Scientist: The target is the putative ribonuclease P protein subunit p14 from Decapoda: MKQLESKYWYLKVHMDYERKNLPFQLTAELVKVVIVGAIDIMFGELSSCLPLDVLKFNEKTGIVILRVPKDNYAKVRAALTVCPSMRVGAVDVPVIYTTQQASSCLLSLAGPERSIV

The starting nanobody, numbered sequentially along its chain, is: QVQLQESGGGLVEAGGSLRLSCLGSGLTISNYDMGWFRQAPGKEREFVASIYSNDGRTNYADSVKGRFTISRDNAKNTVYLQMSSLKPEDTAVYYCAGLNSYGQSVWGQGTQVTVSS

Modelled complex:
């Protein structure tokens, strides 16, 4: 089988939020929930079925690596651009999402230190 | 059935103390970030205190720092909120809540705390 074209975009996203007094600790799994929630706010409940993966989350830097099917890319970018908060356990926490890099190749997101996050 | 049950609320004079308890049934509270929230009539629910499952780090709302202490007794499957130097502004229904790393939440039914002048 020859190499297939990537069906995914990989996003390096910075989450800027107040870490002091955060009611619950963010994990990669919870970050998926809050990002899917941002899409739901913008596009409705059916969007919660979107296949989106959080590949890595670094709590100290706030950097998350997302894998997004190309068909869903526009919705994810739009939701992250406009959403002013994340819902953590029925609590809204202000957040700013900044997409630092988007690529069809995961390794291209690695910095000079060869660390994706 | 997964359930949280608060107790220890009541009427207390300003300057007094109360200890709230939150008993977990059908869940192991050490697997959850646990927190206390409160809601006064006509107001939005607000964060009071939390304790992280992984490292026991505690967080407090600025309005209660130095007066309230959250703690956890894993052997009794119970979370506590020790409230001291109570003020009339602390009057609210107090809710216990838990959140695991997968975004699954559980909420108690609440216990009334009333602080009289």
């Amino acid at each position: 089988m020859k190499q297939l074209e990537s069906k995914y975009w990989y996003l390096k996203v910075h989450m800027d939020y107040e870490r002091k007094n955060l009611p619950f600790q963010l994990t990669a799994e919870l970050v998926k929930v809050v990002i899917v929630g941002a899409i739901d706010i913008m596009f409705g409940e059916l969007s919660s079925c979107l296949p989106l993966d959080v590949l890595k989350f670094n709590e100290k830097t706030g950097i998350v690596i997302l894998r997004v099917p190309k068909d869903n890319y526009a919705k994810v970018r739009a939701a992250l651009t406009v959403c002013p908060s994340m819902r953590v356990g029925a609590v809204d926490v202000p957040v700013i999402y900044t997409t630092q890099q988007a690529s069809s190749c995961l390794l291209s997101l690695a910095g000079p230190e060869r660390s994706i996050v | 059935q997964v359930q949280l049950q608060e107790s220890g609320g009541g009427l207390v004079e300003a300057g007094g103390s109360l200890r709230l308890s939150c008993l977990g049934s059908g869940l192991t509270i050490s697997n959850y970030d646990m927190g206390w929230f409160r809601q006064a009539p006509g107001k939005e629910r607000e964060f009071v205190a939390s304790i992280y499952s992984n490292d026991g780090r505690t967080n407090y709302a600025d309005s209660v720092k130095g007066r309230f202490t959250i703690s956890r007794d894993n052997a009794k499957n119970t979370v506590y909120l020790q409230m001291s130097s109570l003020k009339p502004e602390d009057t609210a229904v107090y809710y216990c809540a838990g959140l695991n790393s997968y975004g699954q939440s559980v909420w108690g039914q609440g216990t009334q705390v009333t602080v009289s002048s």

Colleague: All the structures and binding changes here are computed predictions, not measurements.

Scientist: The first trial is S53→R in the binder's CDR2. Does it enhance affinity, harm it or make no difference?

Colleague: It is predicted to enhance it, so R53 enters the template, our best design so far. S53 has no steady contact, and arginine only grazes the target's T27. The binder's L99 also gains packing against the target's V88, so the benefit may be indirect.

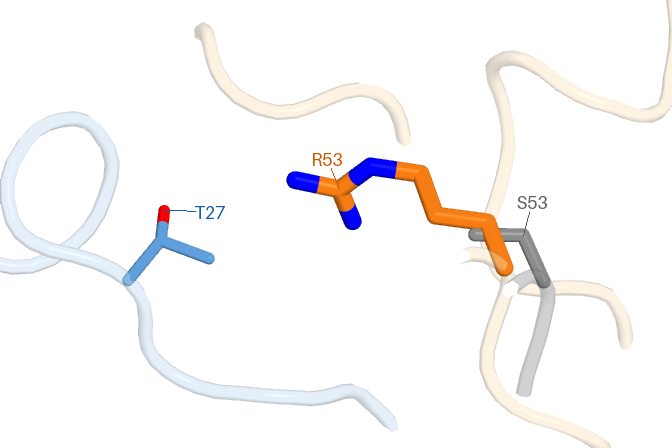
S53→R beside the target's T27, with the old side chain gray, the new one orange and target residues blue. Each close-up shows one of several predicted models, with close polar atoms joined by dashes; the description keeps to bonds found in a majority of the models.

Scientist: Do Y52→S and R57→W, both in CDR2, hold the target more firmly than the template does?

Colleague: No, far less firmly in the prediction, with no reliable pose. In the template, Y52 hydrogen-bonds to the backbone of the target's L22 and packs against its F24 and Q25. The binder's R57 forms a salt bridge with the target's E59, though near its like-charged R19. Serine gives up the ring and tryptophan the charge, so either could be responsible.

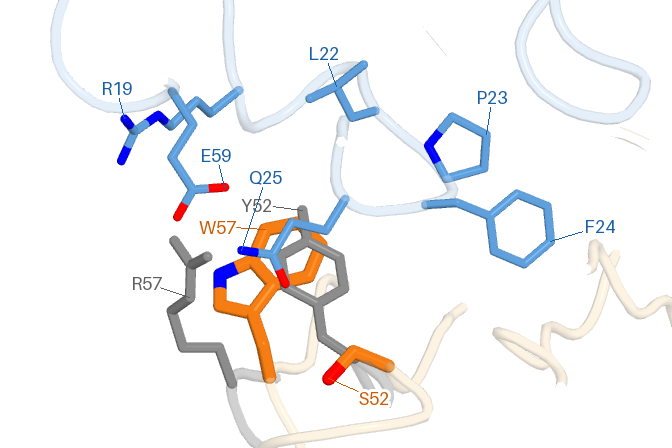
Y52→S and R57→W with the target's R19, L22, F24, Q25 and E59.

Scientist: What is expected of S101→G with G103→R in CDR3?

Colleague: Binding is likely much impaired, and the model finds no convincing placement. The template's S101 makes a backbone hydrogen bond with the target's L30, which G103 brushes. Adding one glycine and removing another may change the loop's preferred shape.

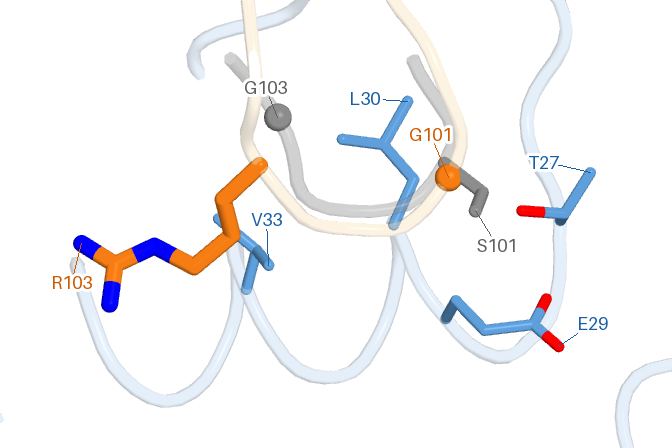
S101→G and G103→R with the target's T27, E29, L30 and V33.

Scientist: How would you classify L99→D with S101→P, also in CDR3?

Colleague: Strongly detrimental in the model, with no dependable pose. L99 lies against the target's F24, V88 and G89, a nonpolar patch where aspartate would be costly to bury. Proline constrains the backbone that bonds to the target's L30 and removes its amide hydrogen. The two effects can't be separated.

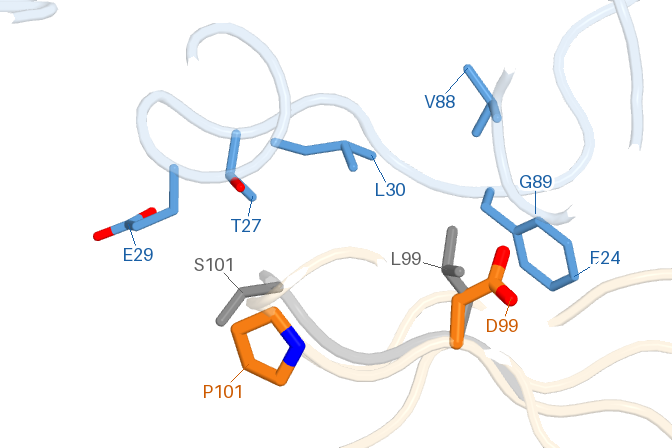
L99→D and S101→P laid onto the template's pose, with the target's F24, L30, V88 and G89.

Scientist: Is the grip any firmer with S101→K and Y102→R in that loop?

Colleague: Yes, it is predicted to be firmer, and both swaps join the template. K101 loses the backbone bond and only skims the target's T27, E29 and L30. R102 brushes the target's V33, as tyrosine did. Positive charge near the target's E29 might help, but no salt bridge appears, and the contacts don't explain the gain.

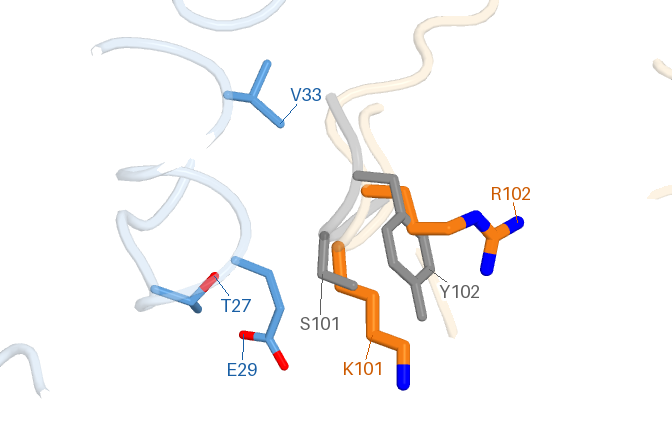
S101→K and Y102→R with the target's T27, E29 and V33.

Scientist: What is the outlook for G98→S with L99→R in CDR3?

Colleague: Binding is likely far poorer than the template's, and no trustworthy pose emerges. G98 lightly touches the target's F24, while L99 now packs against its F24, L30, V88 and G89. Arginine would bring charge into that greasy patch, though serine could also crowd it.

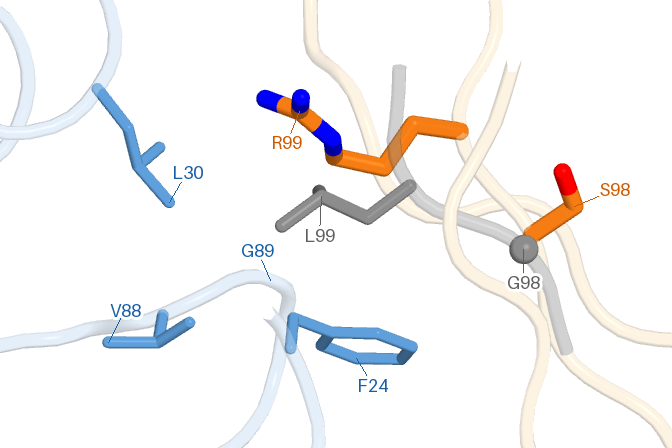
G98→S and L99→R laid onto the template's pose, with the target's F24, L30, V88 and G89.

Scientist: Is Y32→F in CDR1, together with L99→D, helpful, neutral or harmful?

Colleague: Very harmful, by prediction, leaving the binder without a credible pose. Y32 has no steady target contact and loses only a hydroxyl. That makes aspartate on L99's nonpolar patch the likelier cause, although it isn't isolated.

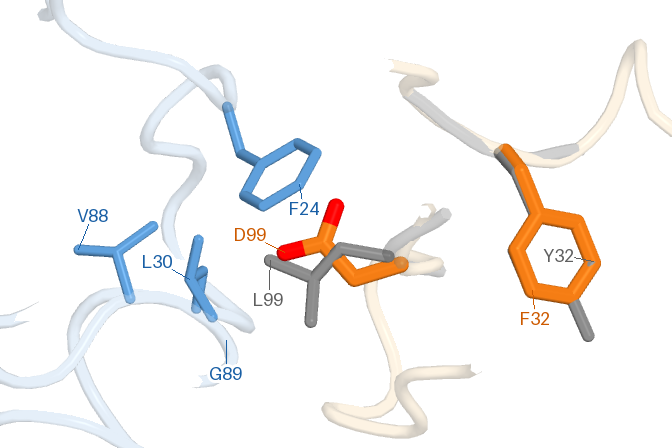
Y32→F and L99→D laid onto the template's pose, with the target's F24, L30, V88 and G89.

Scientist: I'm curious whether Y52→M alone, in CDR2, tightens binding.

Colleague: No, predicted binding is far weaker, with no reliable placement. Methionine is hydrophobic, but has neither a flat ring to lay against the target's F24 and Q25 nor a hydroxyl for its L22 backbone. Hydrophobicity alone seems insufficient here.

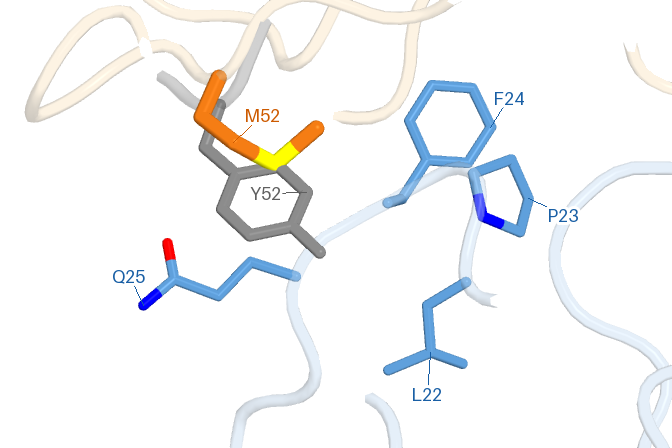
Y52→M with the target's L22, P23, F24 and Q25.

Scientist: How should N59→R in CDR2 compare with the template?

Colleague: It is likely much worse, and the pose becomes uncertain. The binder's N59 also hydrogen-bonds to the backbone of the target's L22. Arginine may be too long to keep that bond, and it brings positive charge near the target's R19 and K20.

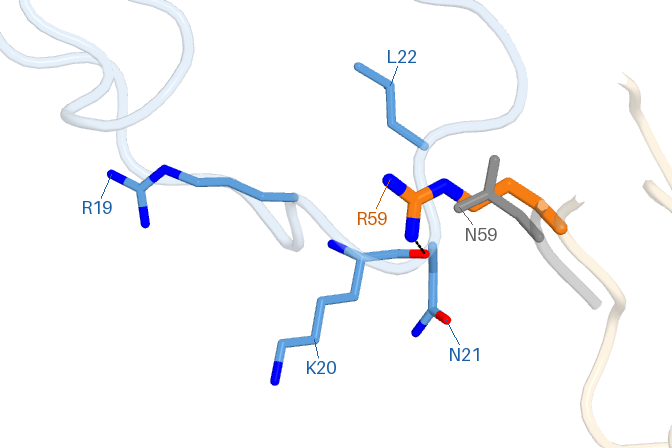
N59→R with the target's R19, K20, N21 and L22.

Scientist: Which way does L99→V in CDR3 move affinity?

Colleague: The predicted effect is about neutral, so the template keeps leucine. Of leucine's packing partners on the target, the shorter valine retains only V88. The binder's F37 loses the target's F24, and its S50 loses a bond to the target's P23 backbone, while Y52 gains one to the F24 backbone. A smaller side chain seems tolerable when it stays nonpolar.

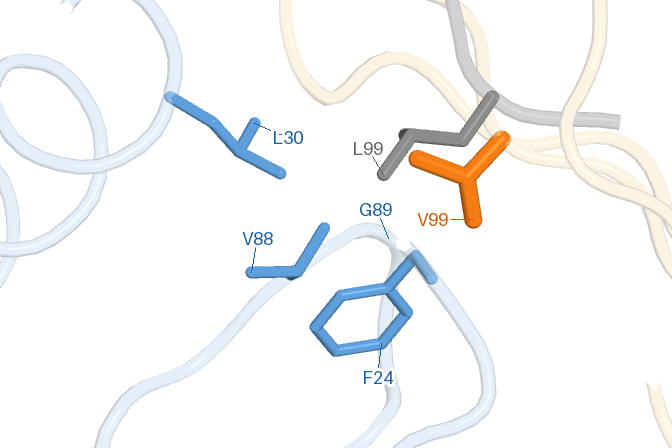
L99→V with the target's F24, L30, V88 and G89.

Scientist: Does L99→K bind more firmly?

Colleague: No, far less firmly, the model says, and it gives no dependable pose. Lysine has a greasy stem but a charged tip, which would replace leucine against the target's F24, L30, V88 and G89. This single swap supports the inference that the patch rejects charge.

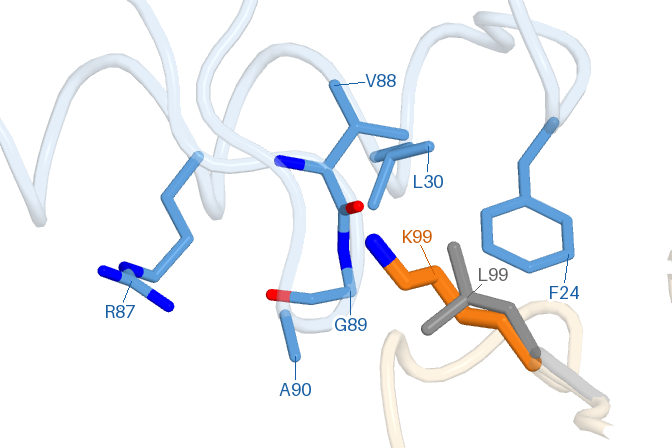
L99→K laid onto the template's pose, with the target's F24, L30, R87, V88 and G89.

Scientist: What do you expect from D33→S in CDR1 with Y52→P in CDR2?

Colleague: Likely a severe loss of binding, with no convincing pose. D33 packs against the target's F24 and hydrogen-bonds to its Q25 backbone, which serine may be too short to reach. Proline removes Y52's aromatic ring and hydroxyl from the same target loop. Either swap could be enough.

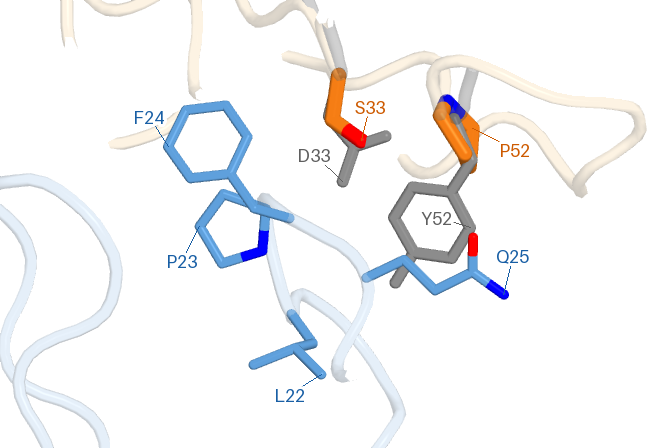
D33→S and Y52→P laid onto the template's pose, with the target's L22, P23, F24 and Q25.

Scientist: How do you rate N54→R in CDR2 with K101→N in CDR3?

Colleague: Roughly neutral in the prediction, and the template stays. R54 trades a hydrogen bond with the target's Q25 for glancing contact with its Q25 and T27. N101 skims the target's T27, E29 and L30 just as lysine does. Both positions look tolerant, unless opposing effects cancel.

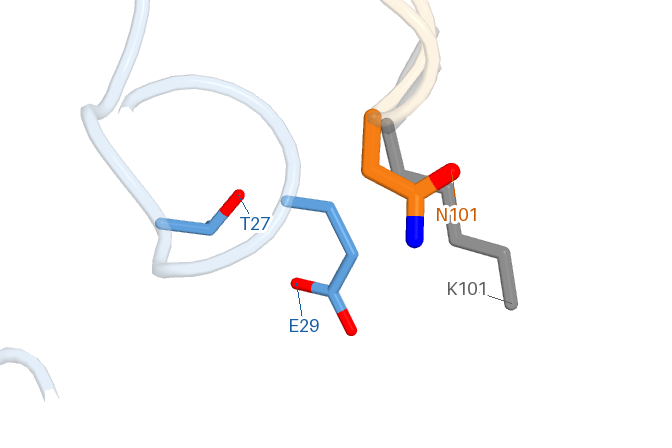
K101→N with the target's T27 and E29.

Scientist: Would L99→F and R102→Y in CDR3 give a firmer hold?

Colleague: Yes, a firmer one is predicted, and both enter the template. F99 keeps leucine's contact with the target's F24 but exchanges its L30, V88 and G89 for P23 and V91. The restored Y102 only brushes the target's L30 and V33.

The binder's G103 gains a backbone bond with the target's G89, Y52 gains one to the target's F24 backbone, and S50 switches its bond from the target's P23 to L22. The binder's F37 loses contact with F24. The ring at 99 plausibly seats the loop better, but neither swap is tested alone.

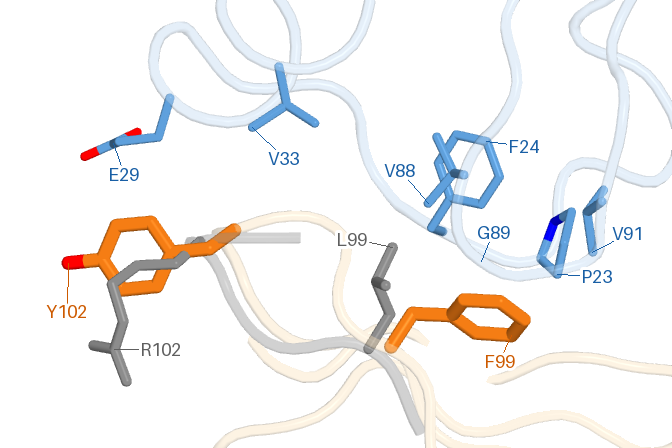
L99→F and R102→Y with the target's P23, F24, V33, V88, G89 and V91.

Scientist: What is the forecast for D33→E in CDR1 with F99→L in CDR3?

Colleague: Binding is likely far weaker, with no credible pose. Leucine gives up the ring against the target's P23, F24 and V91, but it served in earlier templates. That casts suspicion on glutamate, whose extra carbon may spoil D33's bond to the target's Q25 backbone.

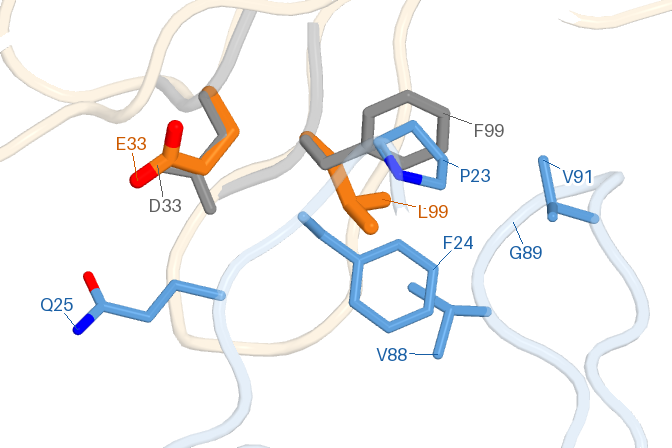
D33→E and F99→L laid onto the template's pose, with the target's P23, F24, Q25 and V91.

Scientist: Is R57→Y in CDR2 enhancing, neutral or detrimental?

Colleague: Detrimental, according to the model. Tyrosine packs against the target's R19 but forfeits the salt bridge with its E59. The charge pair appears to be worth more than the new packing.

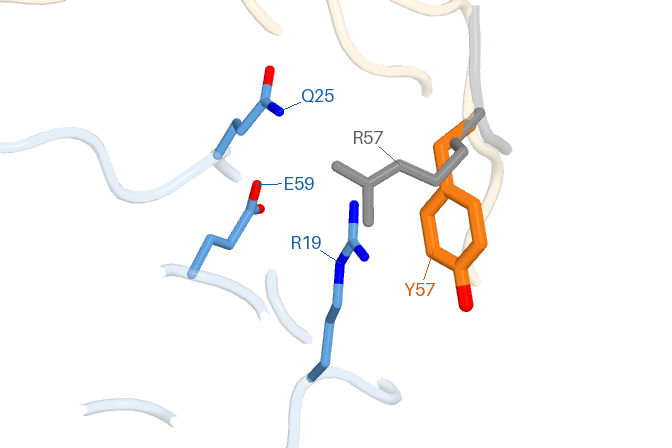
R57→Y with the target's R19, Q25 and E59.

Scientist: Do Y52→Q in CDR2 and F99→Y in CDR3 strengthen the hold?

Colleague: No, it is predicted to be far weaker, and no reliable pose remains. Glutamine can hydrogen-bond, but lacks the ring Y52 sets against the target's F24 and Q25. Tyrosine at 99 adds a hydroxyl near the target's nonpolar P23, F24 and V91. Either may contribute.

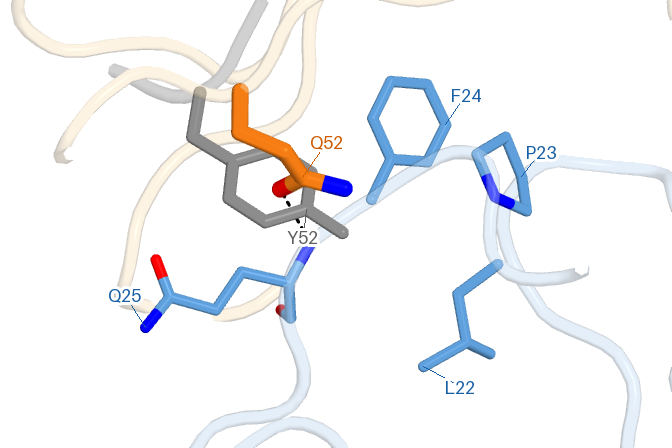
Y52→Q with the target's L22, P23, F24 and Q25.

Scientist: And the expected result of Y52→F with F99→L?

Colleague: Likely much impaired. F52 still packs against the target's F24 and Q25, but loses tyrosine's bonds to the L22 and F24 backbone. L99 contacts the target's F24 and V88 but not its P23 or V91. The binder's S50 and G103 lose their hydrogen bonds too. The missing hydroxyl probably matters, though the reversal at 99 may share the blame.

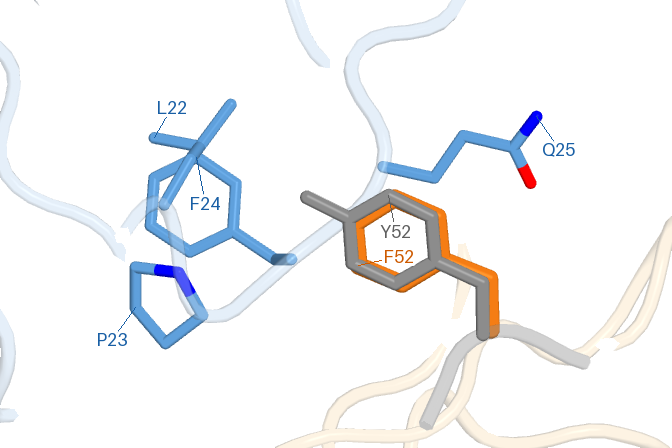
Y52→F with the target's L22, P23, F24 and Q25.

Scientist: Which design comes out best overall?

Colleague: The template carrying S53→R, L99→F and S101→K. It is predicted to bind far better than the start, with moderate confidence in its interface: QVQLQESGGGLVEAGGSLRLSCLGSGLTISNYDMGWFRQAPGKEREFVASIYRNDGRTNYADSVKGRFTISRDNAKNTVYLQMSSLKPEDTAVYYCAGFNKYGQSVWGQGTQVTVSS

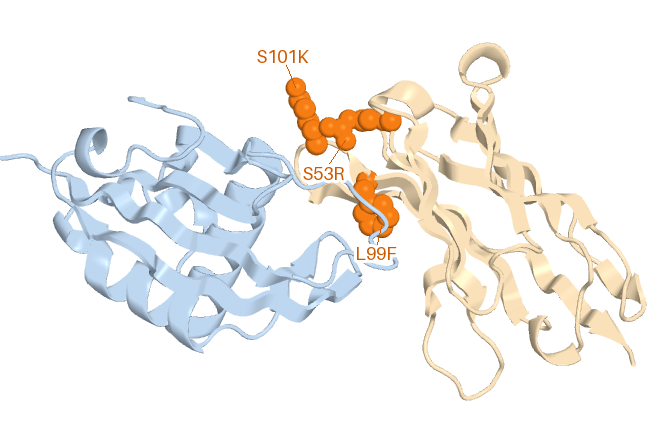
The final complex, with the target pale blue, the binder pale orange and side chains that differ from the start as orange spheres.

Scientist: So what does this target want from a binder?

Colleague: The predictions favor a close fit around the target's loop from L22 to Q25. The binder's D33, S50, Y52 and N59 hydrogen-bond to its backbone, and Y52 seems to need both ring and hydroxyl. Position 99 favors a nonpolar side chain, with phenylalanine in the best design, against the target's P23, F24 and V91. Arginine at 57 pairs with the target's E59, and arginine at 53 helps for less obvious reasons.

The framework residues F37, F47 and W107 add packing and D62 pairs with the target's K20, though none of these is varied. Positions 54, 101 and 102 appear more forgiving. The predictions argue against charge at 99, arginine at 59, losing the charge at 57 and replacing Y52. From paired swaps only, they also suggest leaving D33, G98 and G103 alone.